# Reshaping a minibinder for a DUF3168 protein

The surface this binder covers combines a helix, a stretch of β-strands and the loops beside them. It belongs to a DUF3168 domain-containing protein from Bacillaceae, and a helical minibinder of 90 residues lies across it, mainly using its helices 1 and 3.

Target sequence: MSEVKGLYDIDSLDIAYQLLINNEELMGLAGSPDKVFKYHVPEEHREKSPIIRLHPISELPTEYADNQQLGWDCILQIDVWDSQNARKIALKINELMKTIDFKQSTPTYEFDEETYLIRDGRRYRGTILADKDLQE

Starting binder: DDKLAIIALNIILSYRVNKIQKIIADGDDDDDDDDDEVYKIAIQVLVNIARKSKSSKDFLKEQKELFKEDDPKIAKYVEKFLKKVLKQVN

Every structure here is computed rather than measured, as is every rise, fall or lack of change in binding. All swaps are in the binder, and each mutant is compared with its parent, the best design so far.

## Helix 1 and helix 3 side by side

What does S14M+E62D do? Computed binding stays about level, so the parent is kept. In helix 1, Ser14 touches only target Tyr109, while the longer Met14 also reaches target Arg87 and Ile118. In helix 3, Asp62 loses the salt bridge that Glu62 makes with target Lys88, and the binder's Phe59 leaves target Gln84. Gains and losses may cancel.

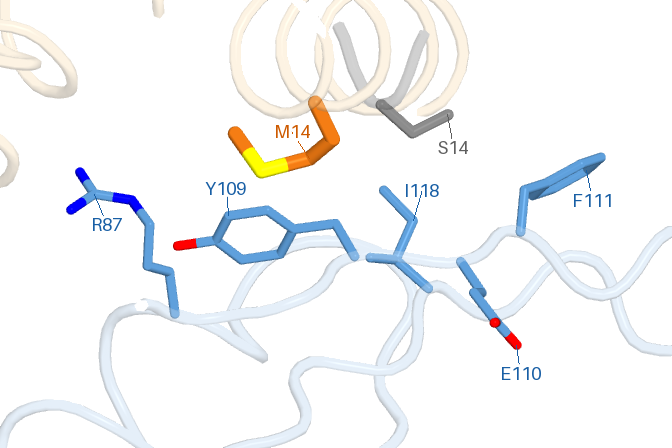
S14M near target Arg87, Tyr109 and Ile118, with the old side chain gray, the new one orange and target residues blue. The close-ups each come from a single predicted structure, whose polar contacts are dashed; a bond that most other predictions lack is treated as absent in the text.

How does L13P+E62R fare? Computed binding goes down. The parent rests Leu13 on target Tyr109 and pairs Glu62 with target Lys88, but the mutant cannot be placed reliably. Proline tends to break helices, and arginine would bring a positive charge toward the lysine, so either could be responsible.

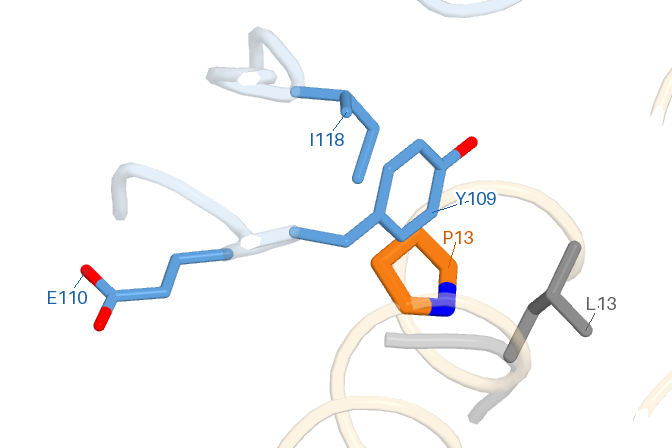
L13P laid onto the parent's pose, near target Tyr109, Glu110 and Ile118.

What about V17Y+N18R, both in helix 1? Computed binding hardly moves, and the parent stays. Tyr17 lies against target Tyr109 just as Val17 does. Arg18 gives up Asn18's hydrogen bond to that tyrosine's backbone and only grazes target Glu110. That bond may be dispensable, or the larger ring may compensate.

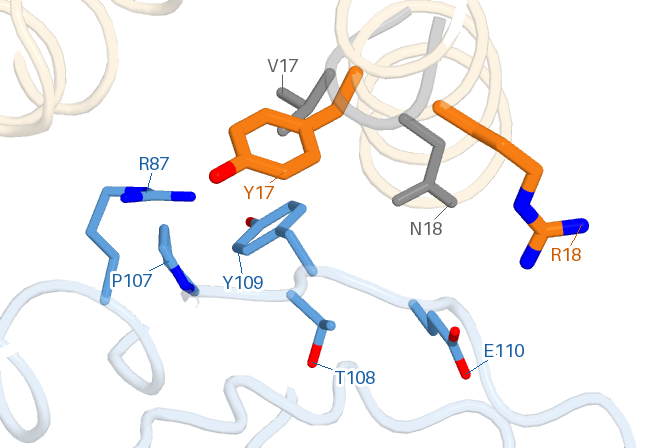
V17Y+N18R beside target Pro107, Tyr109 and Glu110.

Where does N18H+F59N lead? Computed binding goes down sharply. The swaps replace the asparagine bonded to the backbone of target Tyr109 and the helix 3 ring resting on target Gln84. With no dependable model of the complex, their effects cannot be separated, though a small polar side chain would poorly mimic phenylalanine's broad surface.

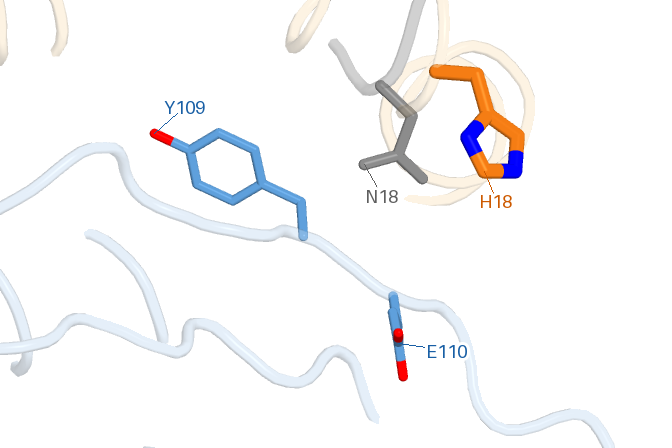
N18H next to target Tyr109 and Glu110.

## Helix 3 against the target's helix

What happens with E62D alone? Down goes computed binding, and the binder's placement becomes uncertain. Aspartate keeps the charge of Glu62 but is one carbon shorter, probably too short to reach target Lys88. This suggests that Met14 offsets a real cost in S14M+E62D.

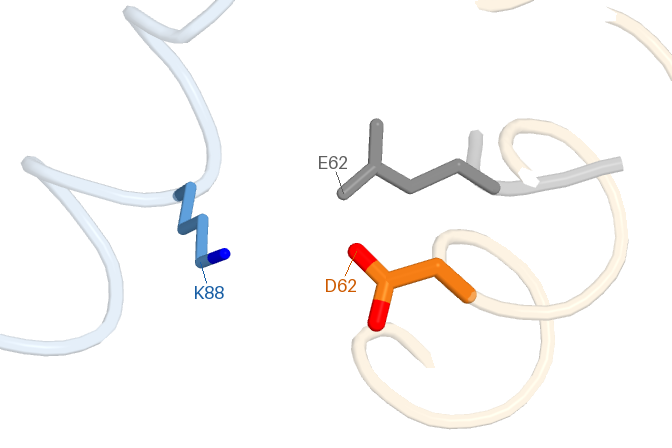
E62D with target Lys88.

How does helix 3 respond to L66N+E69P? Computed binding goes down a long way, and no convincing arrangement emerges. In the parent, Leu66 covers target Lys88 and Leu91, while Glu69 just brushes that leucine. Asparagine would make a nonpolar contact polar, and proline could distort the helix.

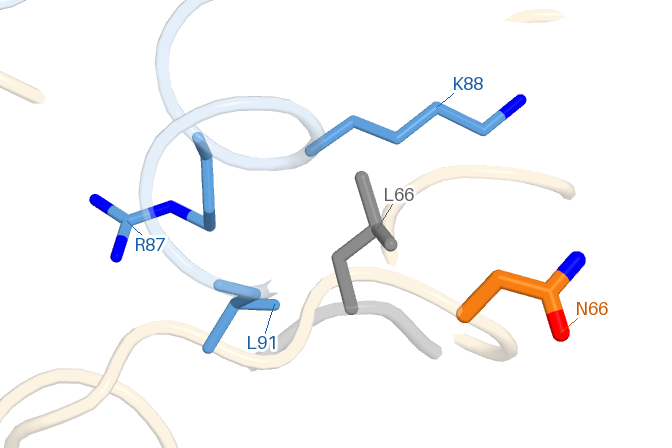
L66N laid onto the parent's pose, near target Arg87, Lys88 and Leu91.

What comes of I6T+F67D? Computed binding goes down, leaving the docking in doubt. Ile6, early in helix 1, only skims target Ser83 and Gln84, whereas Phe67 in helix 3 leans on target Arg87. Aspartate might seem a natural partner for arginine, but the ring's packing could matter more. The threonine's share is unknown.

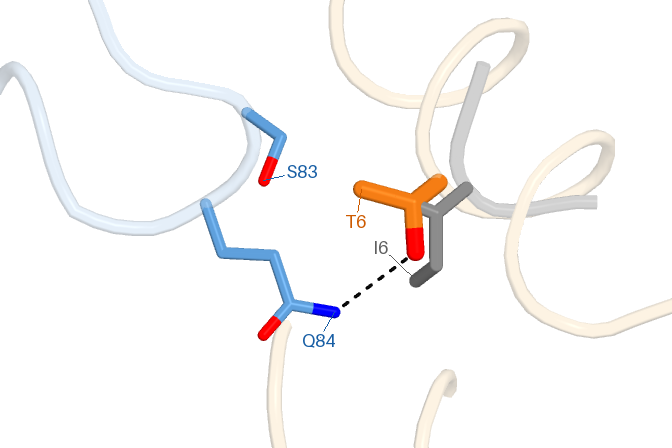
I6T beside target Ser83 and Gln84.

## Helix 1 along the target's strands

What is the effect of I7H+S14T? Computed binding goes up, and this mutant becomes the parent. Ile7 packs against target Phe111 and Tyr116; His7 instead touches Ser83 and Tyr116 and hydrogen-bonds to the latter's backbone. Thr14, with one methyl more than serine, extends its contact from target Tyr109 to Glu110 and Ile118.

In helix 3, Gln63 gains a hydrogen bond to target Arg87, while Asp70 trades its salt bridge with that arginine for a bond to target Tyr109. Both swaps plausibly improve the fit, but neither can claim the gain alone.

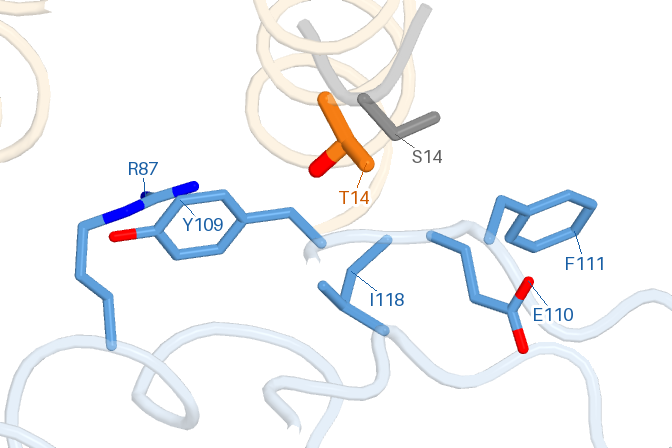
S14T among target Tyr109, Glu110 and Ile118.

How does this parent take L13S+Q21Y? There is a steep drop in computed binding, with no trustworthy pose. Leu13 now barely reaches target Arg87, but serine could weaken helix 1 itself. Farther along that helix, tyrosine may be unable to reproduce Gln21's hydrogen bond to the backbone of target Pro107.

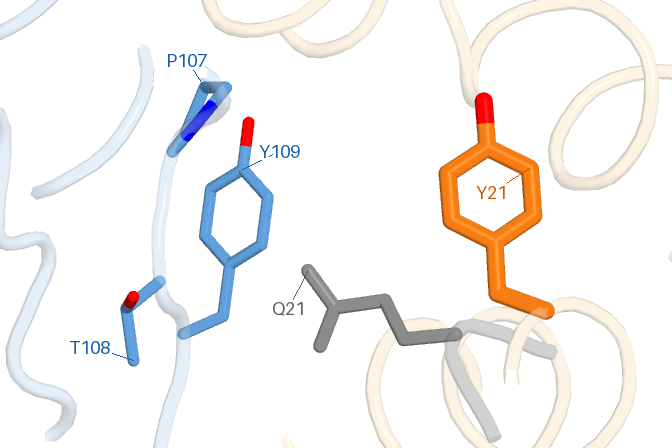
Q21Y laid onto the parent's pose, by target Pro107, Thr108 and Tyr109.

What does the single swap T14N do? Computed binding goes far down. Asn14 still touches target Tyr109 and Ile118 but loses threonine's contact with Glu110. Serine also lacks that contact, so it is unlikely to be the whole explanation. A polar amide may sit badly against this largely nonpolar patch, which accommodates methionine.

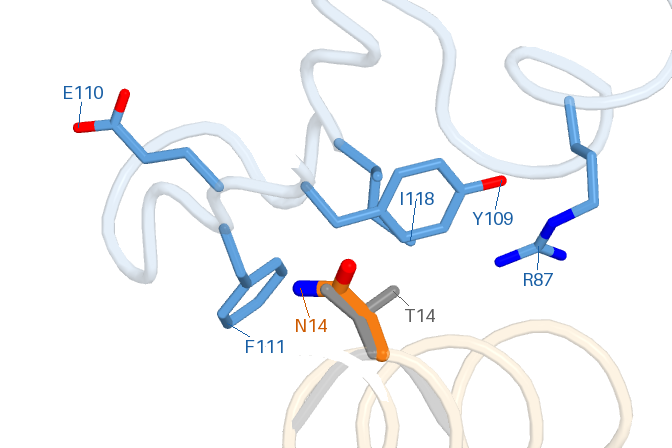
T14N amid target Tyr109, Glu110 and Ile118.

And N18S+K84E? Computed binding is essentially unchanged, so the parent remains. Ser18 loses the hydrogen bond to the backbone of target Tyr109 and scarcely touches that residue. The binder's position 84, in helix 4, has no lasting target contact with either charge. Again, Asn18's bond looks optional.

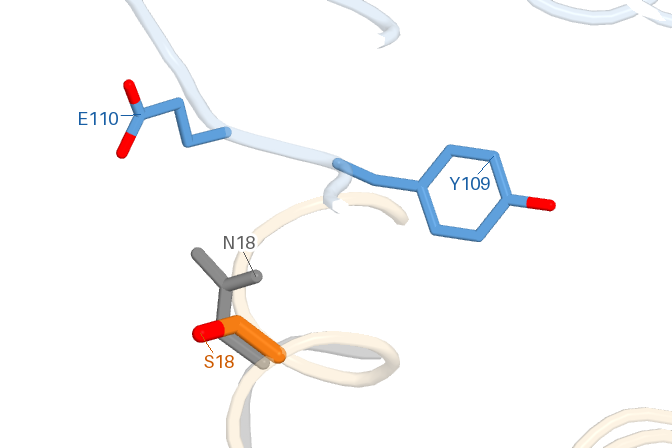
N18S near target Tyr109 and Glu110.

What follows from L13I+E62V? Computed binding goes down heavily, and the complex cannot be modelled with confidence. Leu13 has only a glancing contact with target Arg87 to lose, but valine cannot replace Glu62's salt bridge to target Lys88. Both new side chains also branch close to the backbone, which can be awkward in a helix.

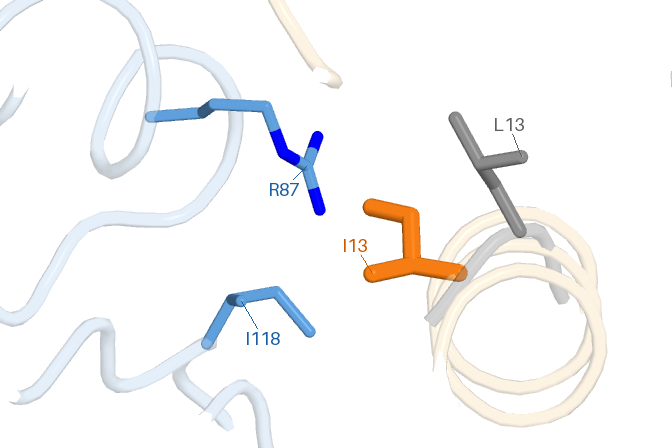
L13I laid onto the parent's pose, near target Arg87 and Ile118.

## Around the target's Ser83 and Gln84 loop

How does I6K+L66Y turn out? A large fall in computed binding results. Lys6 still lies against target Gln84, and Tyr66 against target Lys88 and Leu91, like the residues they replace. The binder's Asp70 loses touch with target Leu91. The bulkier ring might displace helix 3, but the contacts do not explain so large a loss.

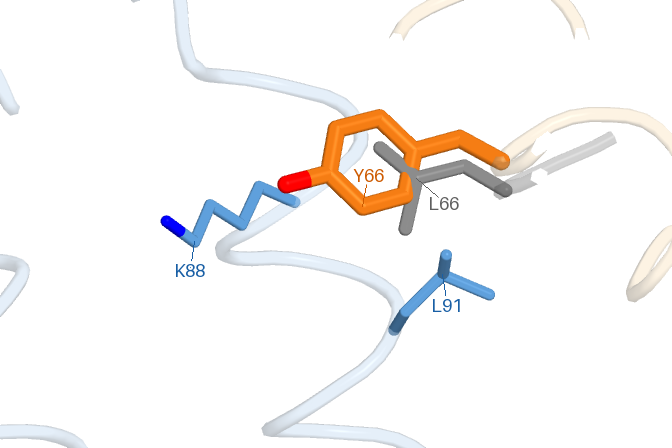
L66Y against target Lys88 and Leu91.

What about F59E+D70P, both in helix 3? Computed binding goes down. Glu59 keeps little of phenylalanine's contact with target Gln84. Asp70 engages target Leu91, Tyr109 and Arg122, whereas Pro70 sits against Thr106 and Pro107. The binder's Leu66 also leaves the target's helix, and its Asn10 loses a hydrogen bond to the backbone of target Ser83. Together these changes suggest that the binder has shifted.

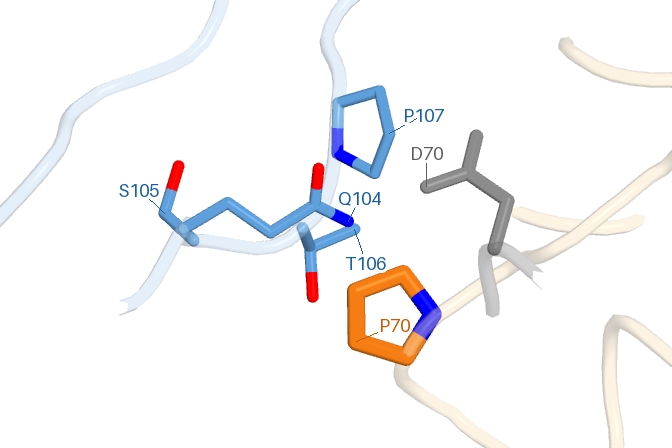
D70P near target Thr106 and Pro107, with the parent laid onto the mutant's pose.

What does F59W do by itself? Up goes computed binding, making this the new parent. Phe59 simply rests on target Gln84, while Trp59 hydrogen-bonds to its backbone. Tryptophan keeps an aromatic surface and adds a ring NH as a donor, which probably explains the gain even though the binder's Gln63 loses its bond to target Arg87.

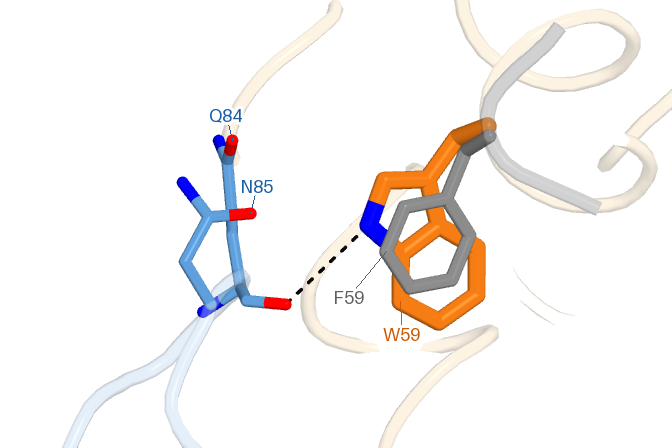
F59W beside target Gln84 and Asn85.

How does helix 1 handle I6Y+N10H? Computed binding goes down markedly, and no reliable placement is found. In the parent, Ile6 contacts target Gln84, while Asn10 hydrogen-bonds to target Tyr109 and the backbone of Ser83 and touches Ile118. Two rings a helical turn apart may crowd this region.

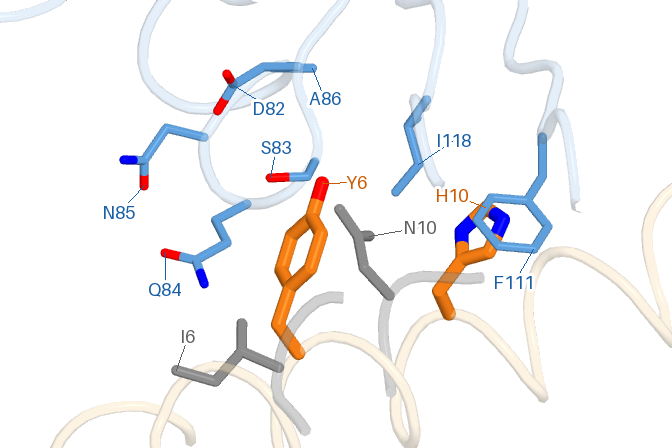
I6Y+N10H near target Ser83, Gln84 and Ile118.

What is the result of N10L+Y15H? This pair sends computed binding far down. Leu10 packs against target Ser83, Gln84 and Ile118 but can make neither of asparagine's hydrogen bonds. His15 loses Tyr15's contact with target Phe111, and the binder's Thr14 slips off target Glu110. Unmet polar partners and lost aromatic packing could both contribute.

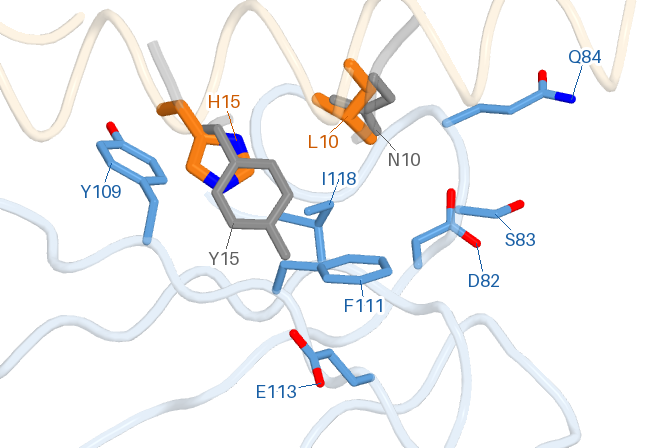
N10L+Y15H with target Ser83, Gln84, Phe111 and Ile118.

## The ends of helices 1 and 3

What does K3D+D70L bring? Computed binding goes up, and the mutant takes over as parent. Lys3 hardly touches target Gln84, while Asp3 hydrogen-bonds to it. In this parent Asp70 forms salt bridges with target Arg87 and Arg122 and touches Leu91. Leu70 gives up the bridges, packs against all three plus target Ala90, and bonds to Arg122 through its own backbone.

The binder's Thr14 also gains a hydrogen bond to target Arg87. Arginines have long nonpolar stems, so this site may suit leucine despite its charges, although Asp3 could account for some or all of the gain.

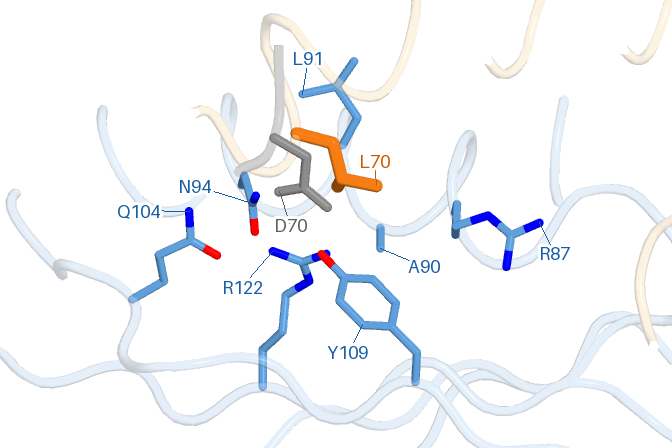
D70L among target Arg87, Ala90, Leu91 and Arg122.

How does Q21L+D71E fare? Computed binding goes down substantially. Leu21 keeps glutamine's contact with target Tyr109 but cannot hydrogen-bond to the backbone of target Pro107. In the loop after helix 3, Asp71 touches and bonds to target Tyr109, while the longer Glu71 bonds to Thr106 instead. The binder's Leu70 also loses target Arg87 and Ala90, and its Thr14 loses the bond to Arg87, suggesting that the disturbance spreads.

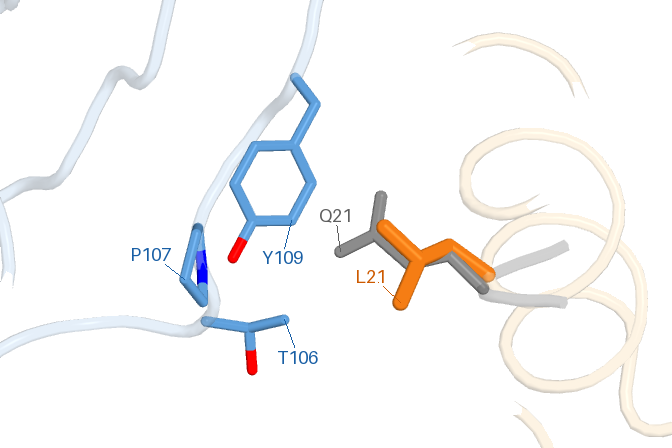
Q21L beside target Thr106, Pro107 and Tyr109.

## What this target wants from a binder

The best design carries K3D+I7H+S14T+F59W+D70L. Its computed binding is far above that of the starting binder, and its interface is predicted with confidence.

Final binder: DDDLAIHALNIILTYRVNKIQKIIADGDDDDDDDDDEVYKIAIQVLVNIARKSKSSKDWLKEQKELFKELDPKIAKYVEKFLKKVLKQVN

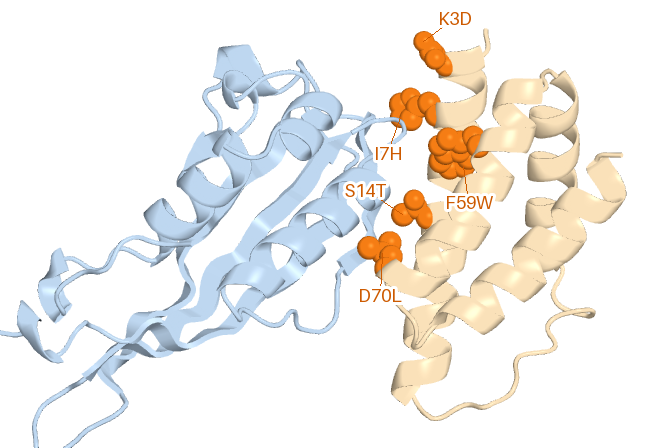
The final complex, with the target pale blue, the binder pale orange and side chains that differ from the start as orange spheres.

Along helix 1, the predictions favor polar side chains that reach the target's backbone: His7 to Tyr116, Asn10 to Ser83 and Gln21 to Pro107. The binder's Asp3 adds a bond to target Gln84. Nonpolar packing runs between these anchors, with Ile11 and Tyr15 on target Phe111, and compact Thr14 on target Tyr109 and Ile118. Position 18 appears more forgiving.

Along helix 3, they favor an aromatic donor at 59 for the backbone of target Gln84 and a full-length glutamate at 62 for target Lys88. The binder's Leu66, Phe67 and Leu70 cover the target's helix around Arg87 and Leu91, and the short Asp71 just beyond bonds to target Tyr109.

The clearest things to avoid, from single swaps, are asparagine at 14 and aspartate at 62. Paired swaps argue less firmly against prolines in the contacting helices, bulky replacements at 6, 10 and 66, and removing the amides at 10 and 21.